Biochemist: The target is a gamma-butyrobetaine hydroxylase-like N-terminal domain-containing protein from Pseudomonadota: MTPQSDTPKVTGLKLKRKSRQLEISFDNGQQFTLSCELLRVYSPSAEVHGHGNPVLVTHKKNVNINAITPVGNYAVKLVFDDGHDTGLYSWKVLYDLASNQVDLWENYLARLRAAKASREPLIDMAVKYHT

The starting nanobody is: EVQLVESGGGVVQPGGSLRLSCAASGFTFSTYSMYWYRQAAGIERELIASISSEDYTYYVDSVKGRFTISRDNSENTMYLQMNSLRAEDTGLYYCAKPKEDLGGLTFIDDAIIDVWGQGTLVTVSS

Structural biologist: Every structure and binding outcome here is predicted, not measured.

Biochemist: Numbering each chain sequentially, what about the binder mutations L to K at position 105 and I to V at 108?

Structural biologist: In CDR3, L105 rests against target V10, T11 and W91, and I108 against target I68. The variant scores below the start, our reference, and has no reliable pose. Lysine may suit that largely nonpolar patch poorly, though either mutation could be responsible.

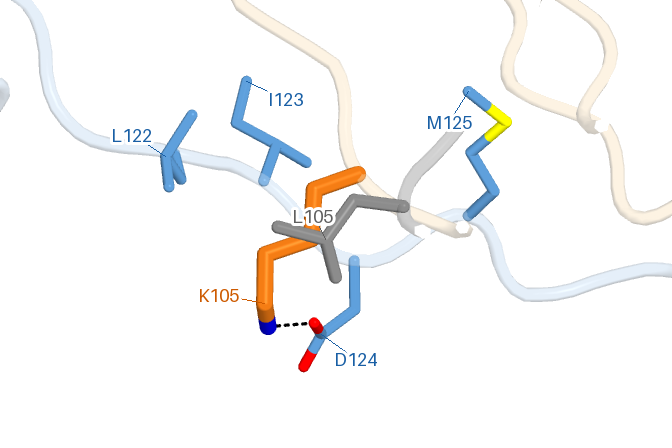
L to K at position 105 near target L122 to M125, old binder overlaid on the new pose (old side chain gray, new orange, target blue). Each close-up shows one of several predicted models, with close polar atoms joined by dashes; the discussion ignores those that don't recur across predictions.

Biochemist: Y to Q at position 58, with G to L at 103?

Structural biologist: Y58 in CDR2 grazes target K14 and E23, and G103 in CDR3 grazes target N73. The pair is predicted to weaken binding. Placement becomes uncertain, which such faint contacts don't explain.

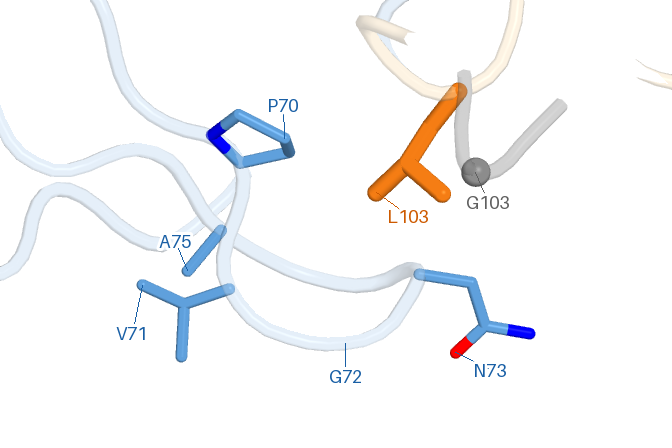
G to L at position 103, beside target P70, G72 and N73.

Biochemist: T to N at position 106, with I to Q at 108?

Structural biologist: T106 in CDR3 hydrogen-bonds to the backbone of target T11, while I108 meets target I68. This scores below the reference, without a dependable pose. Losing nonpolar contact may contribute.

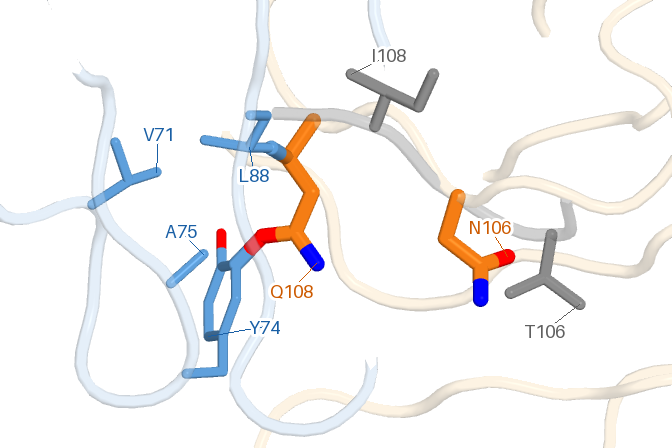
T to N at position 106 and I to Q at 108 near target V71, Y74 and L88, old binder overlaid on the new pose.

Biochemist: Y to E at position 58, with I to Y at 108?

Structural biologist: The original tyrosine skims target K14 and E23, and the isoleucine touches target I68. Replacing both is predicted to destabilize the complex. No clear arrangement emerges to show why.

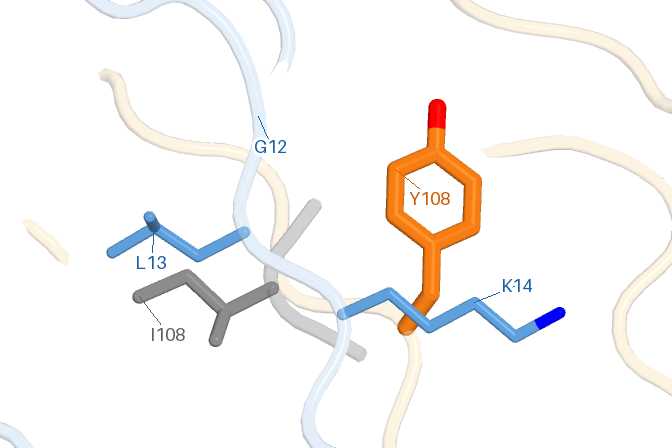
I to Y at position 108 near target G12, L13 and K14, old binder overlaid on the new pose.

Biochemist: D to W at position 110?

Structural biologist: This CDR3 aspartate just reaches target R17. Tryptophan scores below it, leaving the pose unresolved. Perhaps a negative charge helps near that arginine, or the ring is too bulky.

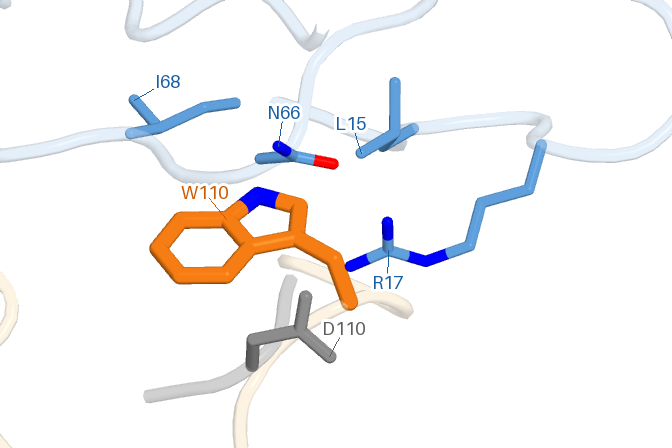
D to W at position 110, with target L15, R17 and I68.

Biochemist: And D to Y at position 109?

Structural biologist: Binder D109 lies against target K14 and L15. The mutation is predicted to weaken binding, with no trustworthy docking. An acid plausibly suits this positively charged neighborhood.

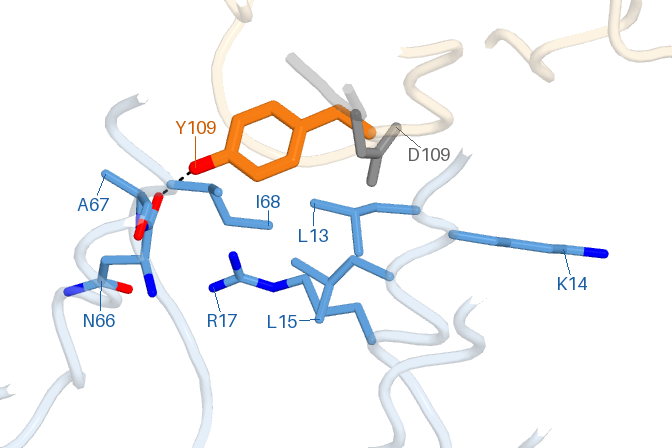
D to Y at position 109, with target K14, L15 and R17.

Biochemist: F to I at position 107?

Structural biologist: F107 in CDR3 contacts target L13 and K14, sharing a backbone hydrogen bond with L13. Isoleucine scores far above it, and this variant becomes the reference. The pose shifts, setting I107 against target I68 and P70. Binder Y58 now hydrogen-bonds to target K14, binder I108 leans on that lysine, and binder T106 pairs backbones with target L13. The smaller, beta-branched residue probably lets the loop align along the target's strand.

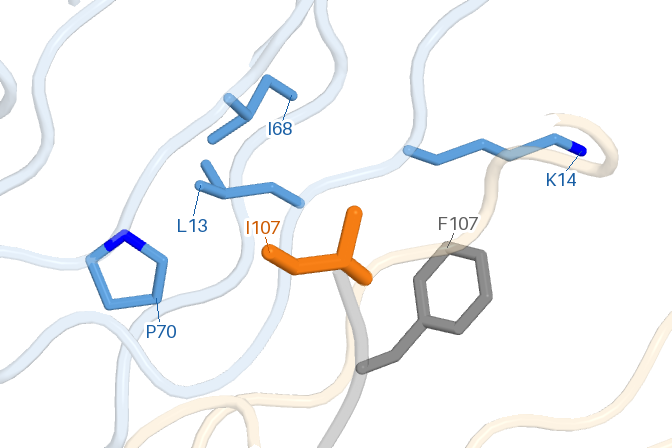
F to I at position 107, among target L13, K14, I68 and P70.

Biochemist: G to A at position 104?

Structural biologist: This CDR3 glycine brushes target T11. Alanine scores about level, so glycine stays. The contact remains faint, suggesting the methyl adds little, and binder E54 loses its salt bridge to target K9.

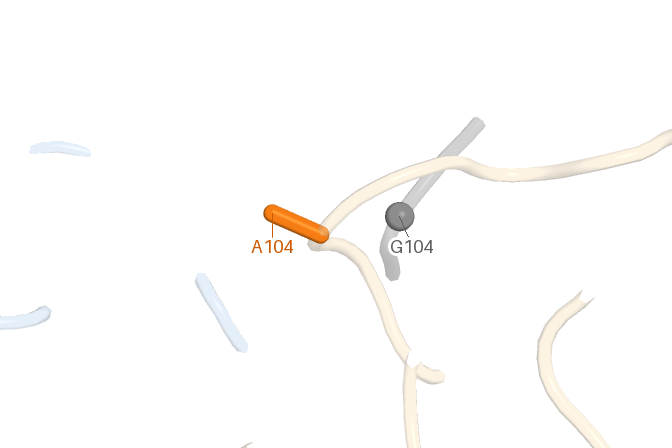
G to A at position 104, with no target residue close enough to draw.

Biochemist: E to R at position 54, with L to I at 105?

Structural biologist: E54 in CDR2 makes that bridge in the reference, and L105 touches target V10, T11, P70 and W91. The pair is predicted to strengthen binding, and both carry forward. R54 only skims target N73, while I105 nestles against target T11, L13 and W91. Isoleucine may fit beside the strand better, but neither mutation is tested alone.

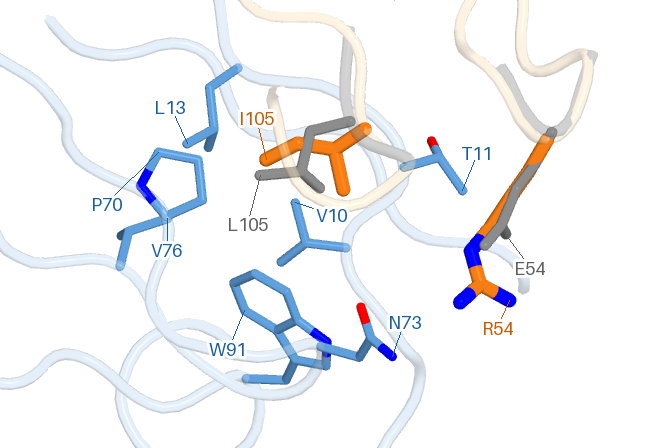
E to R at position 54 and L to I at 105, with target T11, L13, N73 and W91.

Biochemist: D to I at position 101?

Structural biologist: D101 in CDR3 hardly reaches target P70. Predicted binding is essentially unchanged, and the reference stands. Isoleucine stays just as peripheral, which may explain it, although binder I105 picks up target V10.

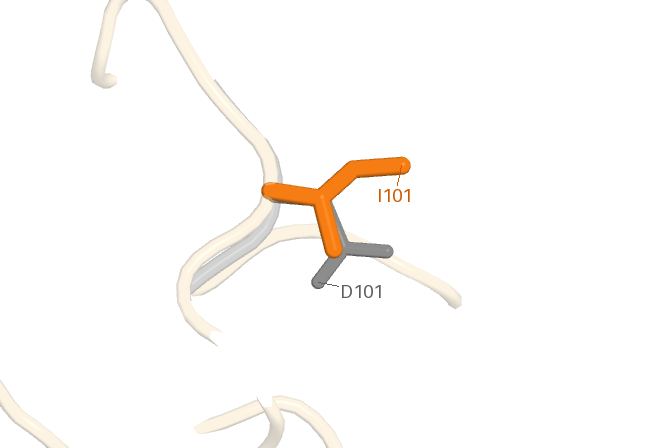
D to I at position 101, with no target residue near enough to show.

Biochemist: Y to R at position 58?

Structural biologist: The tyrosine lies against target K14 and hydrogen-bonds to it. Arginine scores below the reference, despite a salt bridge to target E23, a hydrogen bond to target S25, and binder I105 reaching target V10. Those gains may not repay replacing the ring with a positive charge beside the lysine.

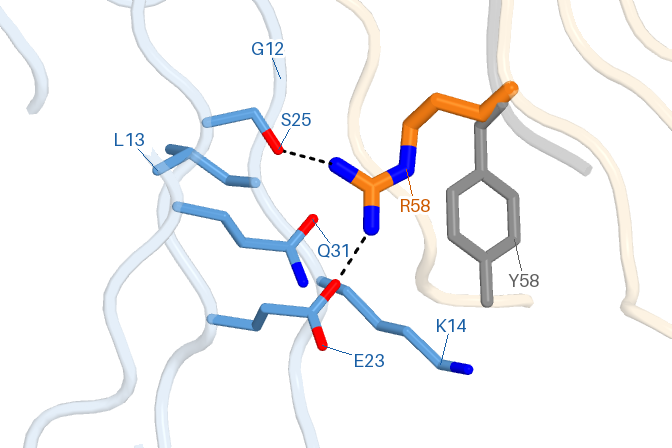
Y to R at position 58, with target K14, E23 and S25.

Biochemist: Y to W at position 58, with T to R at 106?

Structural biologist: Binder Y58 engages target K14, and binder T106 pairs backbones with target T11 and L13. This is predicted to destabilize the complex greatly, and no credible pose remains. Either larger side chain might disrupt the fit along the strand.

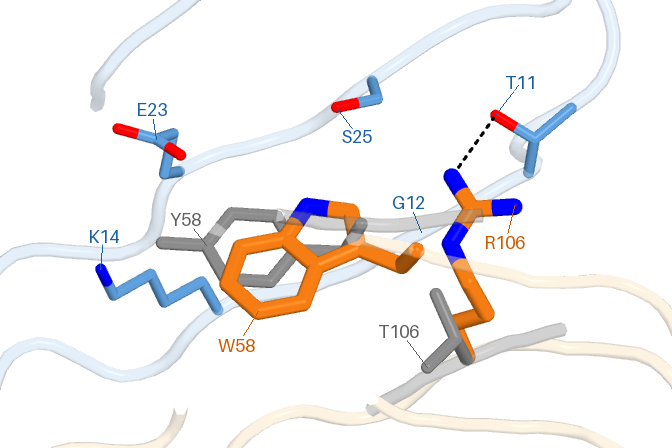
Y to W at position 58 and T to R at 106, near target T11, K14 and E23.

Biochemist: T to L at position 106?

Structural biologist: Threonine makes those same backbone bonds to target T11 and L13. Leucine is predicted to stabilize the complex and joins the reference. It keeps that pairing, so the contacts don't explain the gain. It might shield the bonds from water better.

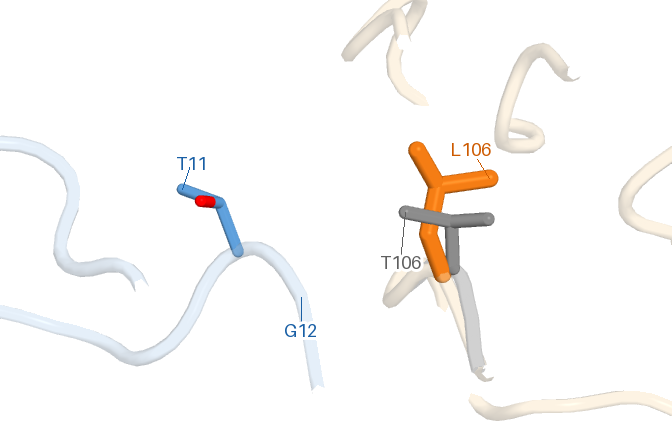
T to L at position 106, beside target T11 and G12.

Biochemist: Y to Q at position 56?

Structural biologist: Y56 in CDR2 rests on target T11. The variant scores below the reference. Glutamine retains the contact, and binder I107 adds target L13, but a flat ring probably covers the threonine better than a flexible amide.

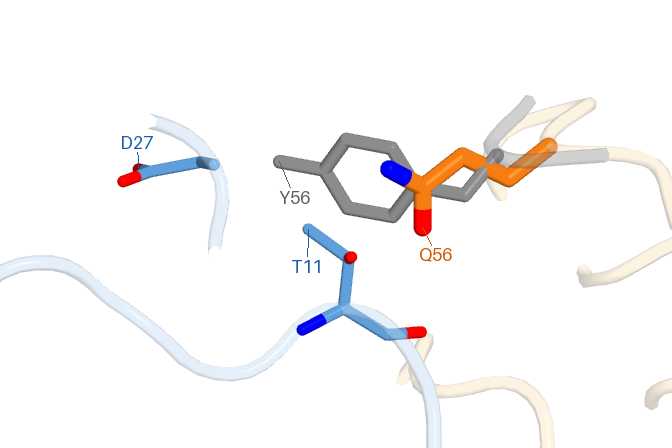
Y to Q at position 56, with target T11 and D27.

Biochemist: I to Q at position 108, on its own?

Structural biologist: Binder I108 now lies along target K14 and pairs backbones with target L13 and L15. Glutamine is predicted to weaken binding sharply. Those contacts survive, and binder I107 adds target L13, so the cause isn't evident. Isoleucine's preference for strands and its nonpolar surface against the lysine's carbon chain may both matter.

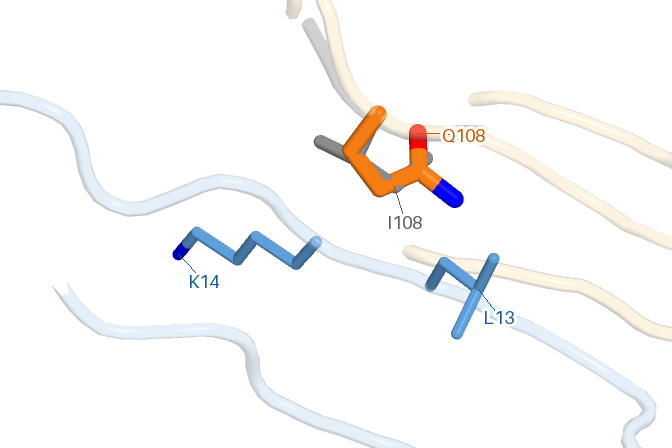
I to Q at position 108, beside target L13 and K14.

Biochemist: Y to F at position 56, with L to I at 106?

Structural biologist: The tyrosine covers target T11, and the leucine's backbone bonds to target T11 and L13. The variant roughly ties with the reference and isn't kept. These interactions persist, and binder I105 gains contact with target L13. The tyrosine's hydroxyl looks dispensable.

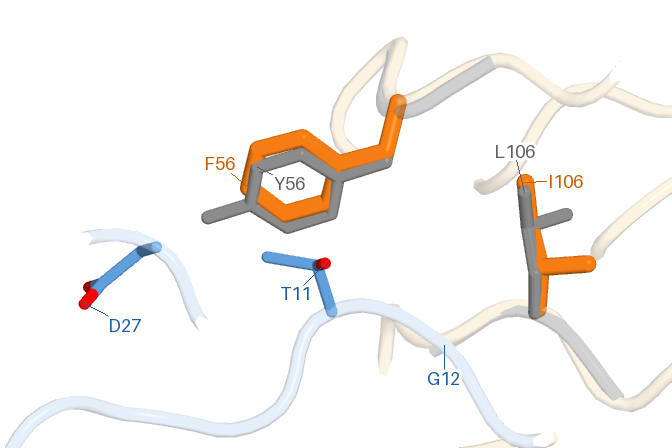
Y to F at position 56 and L to I at 106, with target T11, G12 and D27.

Biochemist: L to F at position 102, with G to Q at 103?

Structural biologist: In CDR3, L102 sits on target P70, and G103 brushes target G72 and N73. Predicted stability is about the same, so neither mutation carries forward. F102 keeps the proline contact and Q103 presses closer to that target loop, while binder I107 trades target P70 for L13. Gains and losses may cancel.

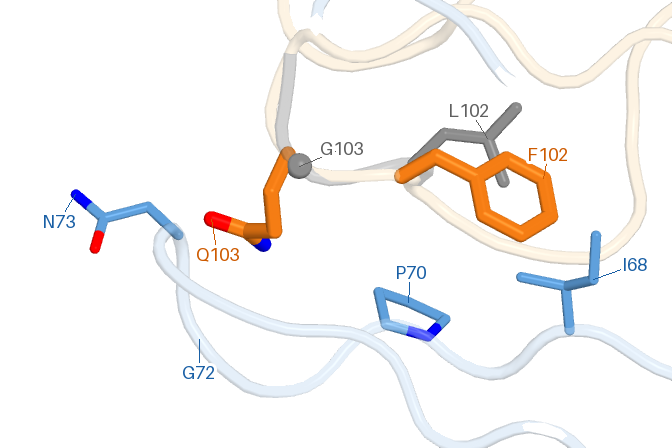
L to F at position 102 and G to Q at 103, near target P70, G72 and N73.

Biochemist: R to S at position 54?

Structural biologist: The arginine only grazes target N73. Serine scores about the same, and arginine stays. Serine has no lasting target contact, which hints that the earlier paired gain owes little to arginine itself.

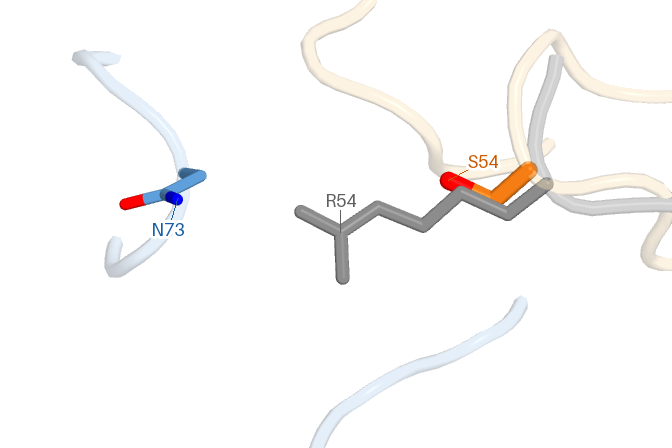
R to S at position 54, with target N73.

Biochemist: Which variant ranks highest overall?

Structural biologist: The one combining E to R at position 54, L to I at 105, T to L at 106 and F to I at 107. It scores far above the start, with a confidently predicted interface: EVQLVESGGGVVQPGGSLRLSCAASGFTFSTYSMYWYRQAAGIERELIASISSRDYTYYVDSVKGRFTISRDNSENTMYLQMNSLRAEDTGLYYCAKPKEDLGGILIIDDAIIDVWGQGTLVTVSS

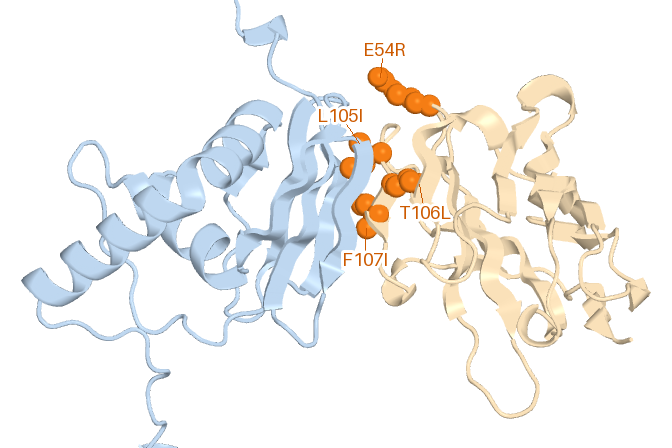
The whole final complex, target pale blue and binder pale orange, with side chains that differ from the start as orange spheres.

Biochemist: What does this target want from a binder?

Structural biologist: The predictions favor a nonpolar CDR3 stretch whose backbone, at 106 and 108, pairs with target T11, L13 and L15. Leucine, or probably isoleucine, suits 106. Isoleucine suits 105 against target T11 and W91, 107 against target I68 and P70, and 108 against target K14.

Around that core, they favor a nonpolar residue at 102 on target P70, an aromatic ring at 56 over target T11, and tyrosine at 58 bonding to target K14. Aspartate at 109 touches target L15 and forms a salt bridge with target R17. Binder positions 54, 101 and 104 appear more tolerant.

They disfavor phenylalanine at 107, glutamine at 56 or 108, arginine at 58 and, at least in the starting design, large aromatics replacing the aspartates at 109 and 110.